# Substitutions in a minibinder against an aminomethyltransferase C-terminal domain

The starting design is a helical minibinder of 88 residues. It lies across several strands of its target, an aminomethyltransferase C-terminal domain-containing protein from Pseudomonadota. All structures and binding outcomes here are computational estimates, and none has been measured.

Target sequence: MAAGRKQLVGLLTEDPKTVLAEGAQIVADPDQPLPMRMIGHVTSSYWSETLGRSIAMALVEGGHDRMGERLYVPMADGTLPVTVGTSVFYDPEGARLKVE

Starting design: GSEYLSKKQKKKLLKNLMKAFKKIIKEDGGDYDKEIDKAVKKIKSSDLDIAEAGEKEILKIVKKQKGKHKKDIIILGFNIIAVAYALN

Binder helices 3 and 4 form most of the interface. On helix 3, E52 hydrogen-bonds to target H41, E55 hydrogen-bonds to target T43 and S44, L59 rests against target S44, and K63 forms a salt bridge with target E22. On helix 4, F78 sits among target Y46, I55 and M57, flanked by binder I74 and I81. Binder K71 meets a target loop at T50, and binder Y85 reaches target L8. Binder L17 and L76 lean on L97 in a target helix.

Each step is compared with the working design, meaning the best design up to that point.

## Step 1: K23W

Predicted binding after K23W is weaker. The lysine, on binder helix 1, only grazes target V99, yet the tryptophan variant cannot be placed reliably on the target. So slight a contact does not explain the result. The working design keeps K23.

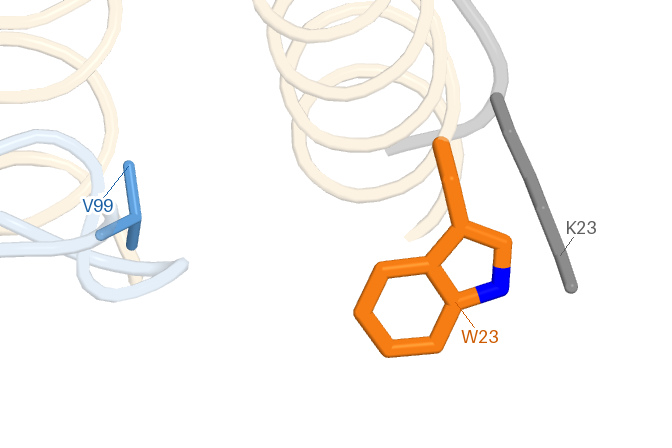
K23W beside target V99, with the old side chain in gray, the new one in orange and the target in blue. Only one of the repeated predictions is pictured each time, with dashes for its possible hydrogen bonds; the text goes by what most predictions agree on, which may be fewer bonds.

## Step 2: E55I

One would expect the E55I variant to bind more weakly than the working design. The glutamate on helix 3 hydrogen-bonds to T43 and S44 in a target strand. An isoleucine side chain cannot make such bonds, which may be why no dependable binding arrangement emerges. The substitution is dropped.

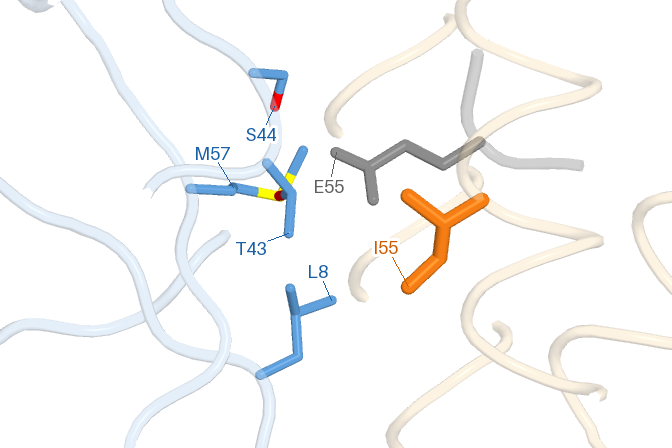
E55I with target L8, T43, S44 and M57.

## Step 3: E55Y and Y85I

According to the model, E55Y with Y85I likely diminishes binding. The pair removes both the carboxylate facing target T43 and S44 and the helix 4 ring resting on target L8. The variant's position is uncertain, and the effects of the two substitutions cannot be separated. Neither is kept.

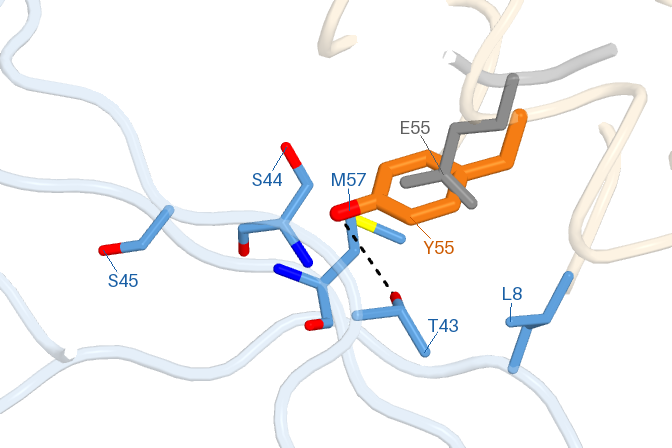
E55Y among target L8, T43, S44, S45 and M57.

## Step 4: L17R and E55K

If the binder takes on L17R and E55K, its engagement with the target is predicted to suffer. L17R puts a charge where helix 1 makes a nonpolar contact with target L97, while E55K reverses the charge facing target T43 and S44. Either could account for the lack of a convincing complex, and both are set aside.

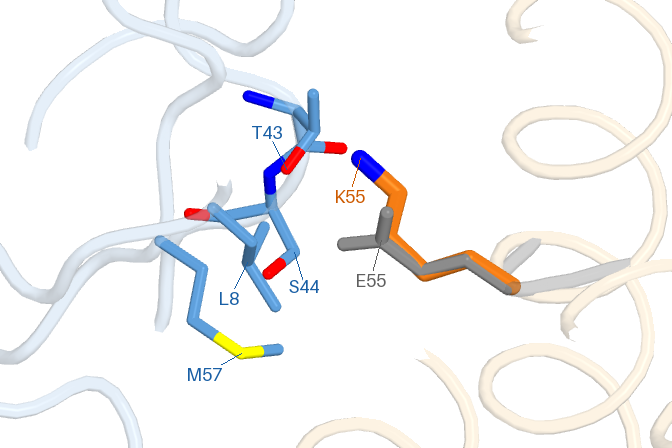
E55K laid onto the working design's pose, near target L8, T43, S44 and M57.

## Step 5: E55L and N79R

The prediction classes E55L with N79R as affinity-reducing. Leucine offers no polar group to target T43 and S44, and arginine brings a long, charged side chain to where the compact N79 of helix 4 touches target Y90. With no trustworthy placement for the variant, these remain possible causes only. The working design is unchanged.

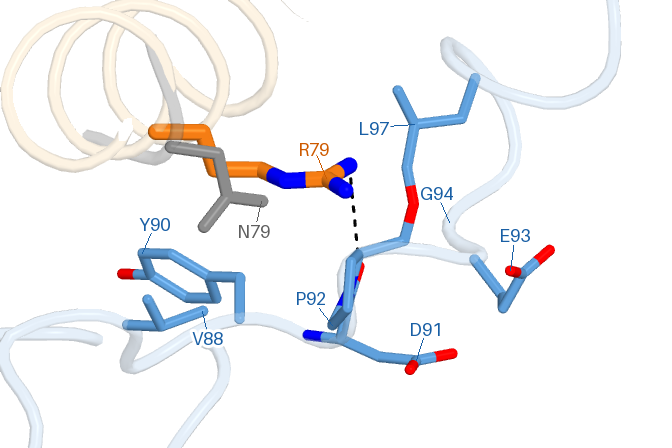
N79R with nearby target residues, including V88, Y90, D91 and L97.

## Step 6: I74Y and F78L

Computed binding after I74Y and F78L is weaker. Both original helix 4 residues touch target Y46, and binder F78 also covers target I55 and M57. Leucine may fill this hydrophobic patch less well, or tyrosine may crowd it, but the modelled complex is too uncertain to tell. The binder retains I74 and F78.

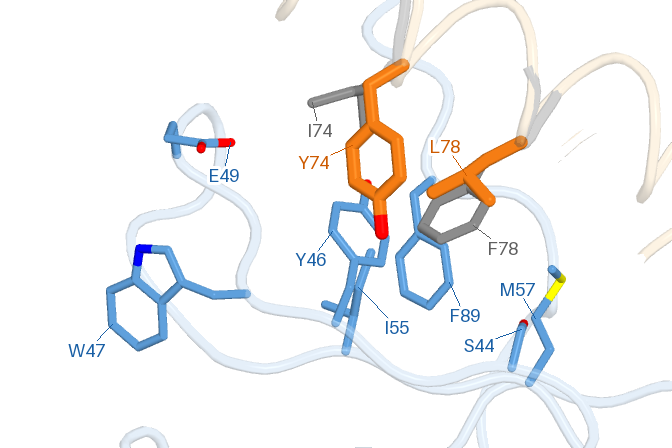
I74Y and F78L laid onto the working design's pose, with target residues including Y46, I55 and M57.

## Step 7: E55R

The E55R variant is expected to hold the target less tightly than the working design, and it finds no well-defined position. Glutamate accepts hydrogen bonds whereas the arginine side chain donates them, so polarity alone seems insufficient opposite target T43 and S44. Binder E55 stays.

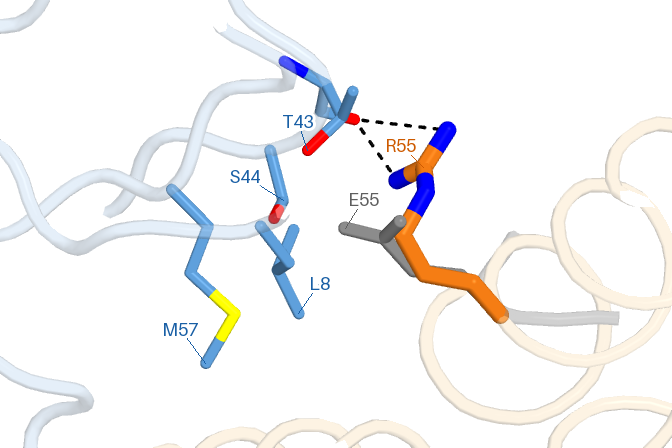
E55R alongside target L8, T43, S44 and M57.

## Step 8: E55F and Y85F

The model suggests that E55F with Y85F weakens binding, and it leaves the variant's placement in doubt. Y85F removes only a hydroxyl from the ring beside target L8, while E55F removes the group that bonds to target T43 and S44. The single substitutions at binder position 55 make E55F the likelier cause, though this pair does not isolate it. Neither goes forward.

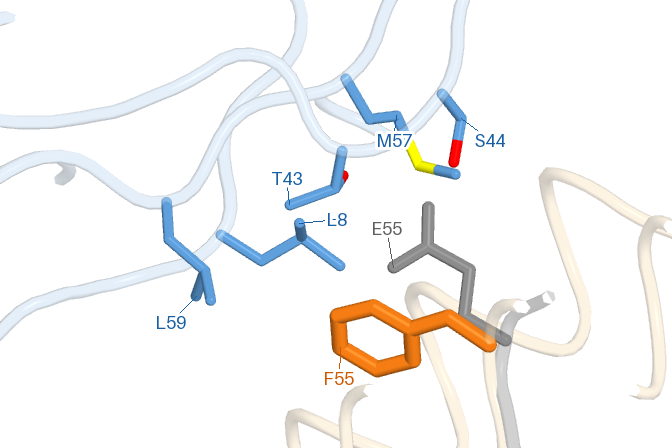
E55F with target L8, T43, S44, M57 and L59.

## Step 9: Y85A

With Y85A in the binder, predicted engagement is roughly preserved. Alanine still touches target L8 as the binder shifts. Binder E55 also comes against target L8, while binder E52 loses its hydrogen bond and packing with target H41. The rearrangement may make up for the missing ring. With no clear gain, the working design keeps Y85.

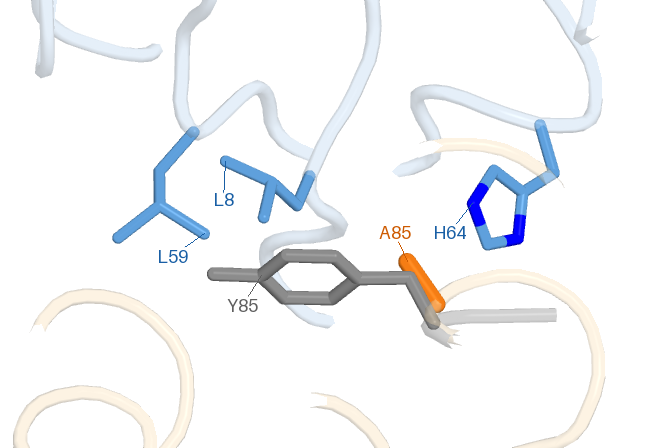
Y85A near target L8, L59 and H64.

## Step 10: K71D

K71D is predicted to be strongly affinity-enhancing. The lysine on helix 4 simply lies against target T50. Aspartate nestles against target S48, E49 and T50, hydrogen-bonding to the backbone of the latter two and to the T50 side chain. A short carboxylate suits a loop that offers backbone NH groups and a hydroxyl, which may outweigh the like charge of target E49.

The binder also shifts, bringing its L59 against target Y46 and its F78 against target A56, so better seating may contribute. The K71D variant becomes the working design.

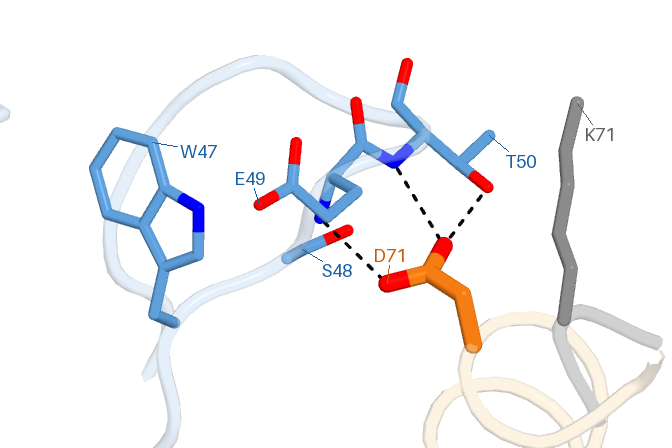
K71D beside target W47, S48, E49 and T50.

## Step 11: L59A and D72N

Modelled binding after L59A and D72N is weaker. In the working design, L59 on helix 3 contacts target S44 and Y46, with a backbone hydrogen bond to the latter, and D72 on helix 4 forms a salt bridge with target R96. Alanine scarcely reaches target Y46, and the uncharged asparagine only brushes target V99. Lost packing, lost charge pairing or both could be responsible. Neither substitution is kept.

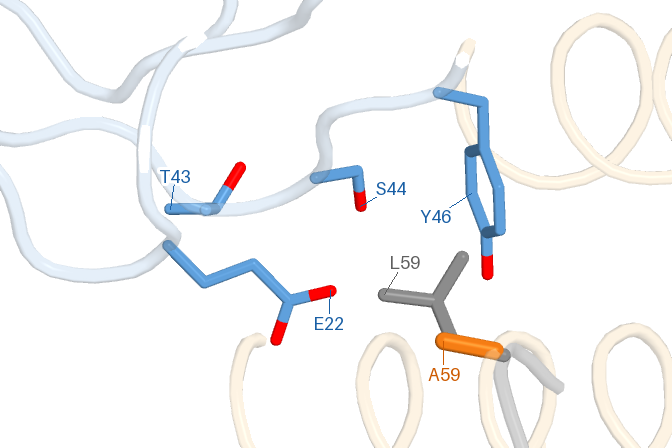
L59A with target E22, T43, S44 and Y46.

## Step 12: Y85L

One would expect the Y85L variant to bind far more weakly than the working design. The tyrosine now lies against target L8 and L59, and with leucine no reliable complex is obtained. Loss of the ring is an incomplete explanation, because alanine is tolerated in step 9. Leucine's branched shape may fit poorly, or the seating that comes with K71D may depend more on tyrosine. Binder Y85 remains.

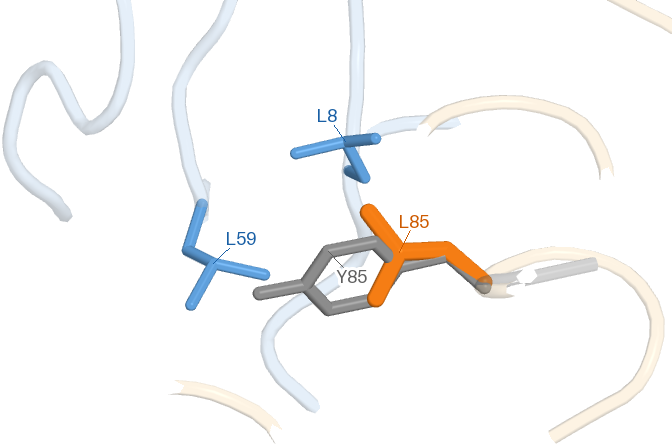
Y85L laid onto the working design's pose, beside target L8 and L59.

## Step 13: G1S

By the model's account, G1S likely has little effect on binding. Neither residue at the binder's N-terminus makes lasting contact with the target. The binder moves so that its N79 meets target F89 and its A82 leaves target S87, apparently an even exchange. G1S is not adopted.

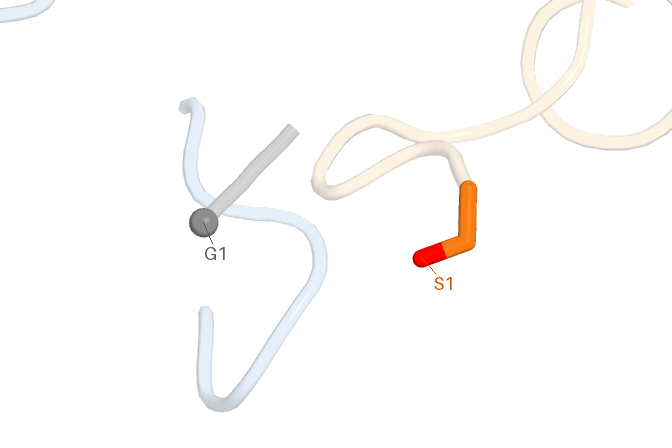
G1S with the old binder laid onto the new pose and no target residue near enough to draw.

## Step 14: I24L and L59M

If the binder takes on I24L and L59M, its engagement is predicted to improve. On helix 1, I24 only skims target R96, and L24 has no persistent contact. On helix 3, methionine keeps the packing against target S44 and Y46, without the backbone hydrogen bond. Its flexible chain may fit that surface better, but neither substitution is tested alone.

Binder D71 also loses its hydrogen bonds to target E49 and T50, so the contacts do not readily explain the gain. Both substitutions enter the working design.

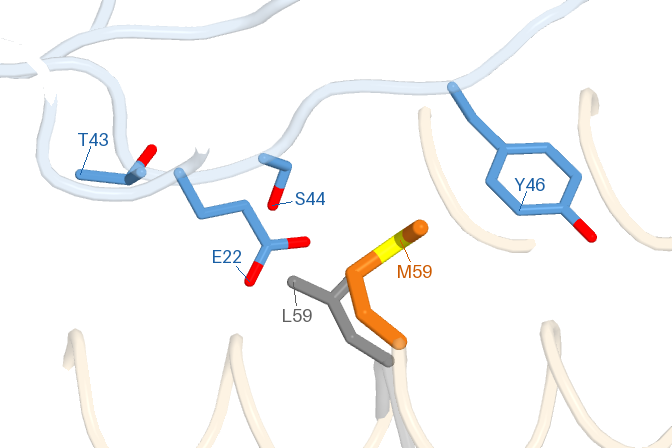
L59M among target E22, T43, S44 and Y46.

## Step 15: E52Q and K70M

The computed verdict on E52Q with K70M is reduced affinity. On helix 3, glutamine keeps the hydrogen bond to target H41 but trades packing on target H41 and T43 for contact with target L59. On helix 4, K70M gives up a faint contact with target Y46. Each substitution also removes a charge, and either could matter. The working design takes neither.

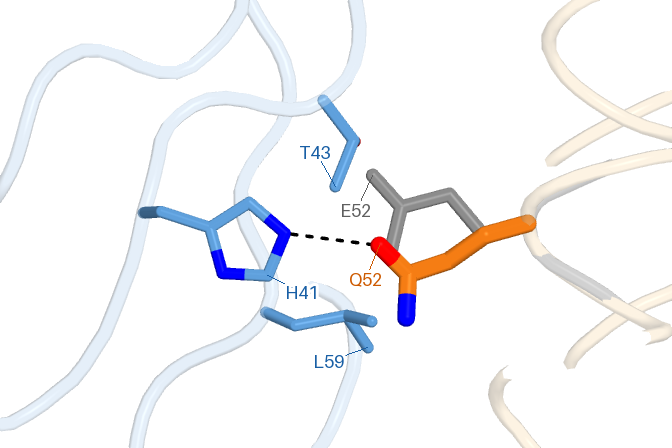
E52Q with target H41, T43 and L59.

## Step 16: S2L

Predicted binding after S2L is about the same. Serine, in the binder's N-terminal loop, has no regular partner, whereas leucine reaches target V88. A hydrophobic contact from a presumably mobile chain end may add little. The working design keeps S2.

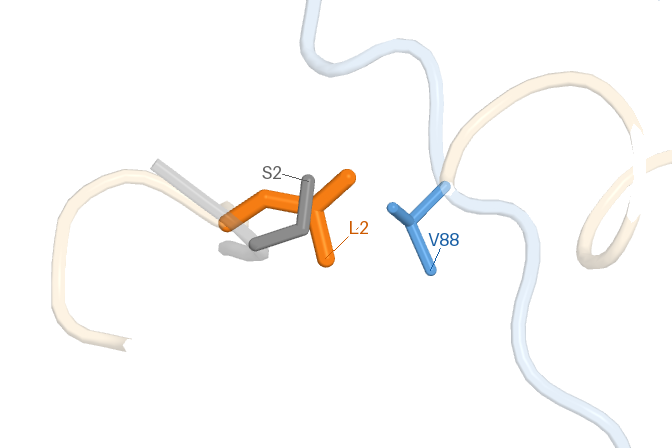
S2L beside target V88.

## What the target wants from a binder

The best design in the series is that of step 14, carrying I24L, L59M and K71D. It is predicted to bind far better than the starting design, and its interface is modelled with confidence.

Final design: GSEYLSKKQKKKLLKNLMKAFKKLIKEDGGDYDKEIDKAVKKIKSSDLDIAEAGEKEIMKIVKKQKGKHKDDIIILGFNIIAVAYALN

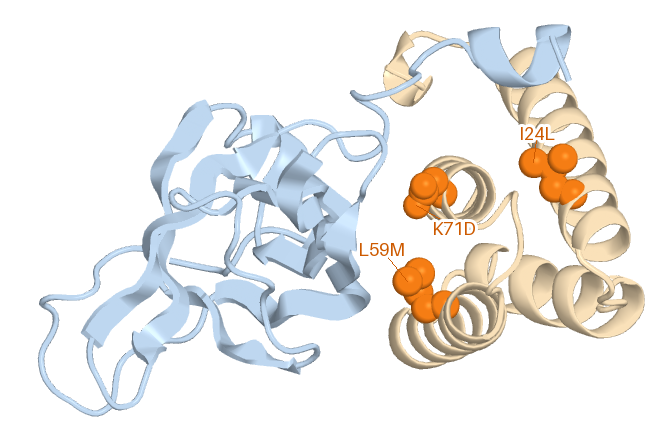
The whole final complex, with the target in pale blue, the binder in pale orange and the I24L, L59M and K71D side chains as orange spheres.

The predictions favor a hydrophobic face on binder helix 4. Aromatic F78 spreads over target S44, Y46, I55, A56 and M57, supported by binder I74 and I81. Binder I75, L76 and A82 extend this face to target Y90, L97 and the S87–V88 loop, though they are never varied. On helix 3, position 59 appears to suit a sizeable nonpolar side chain, with methionine favored in the company of I24L.

Around this face, the predictions favor acidic side chains. The clearest cases are glutamate at binder position 55, facing target T43 and S44, and aspartate rather than lysine at 71, beside target E49, even though the aspartate's hydrogen bonds do not persist. Binder E52 at target H41 and binder D72 at target R96 are tested only in paired substitutions, and the salt bridge from binder K63 to target E22 is untested.

The predictions disfavor hydrophobic or positive residues at binder position 55, tryptophan at 23, the I74Y and F78L pair, and especially leucine in place of tyrosine at 85. The substitutions at the binder's N-terminus make little predicted difference.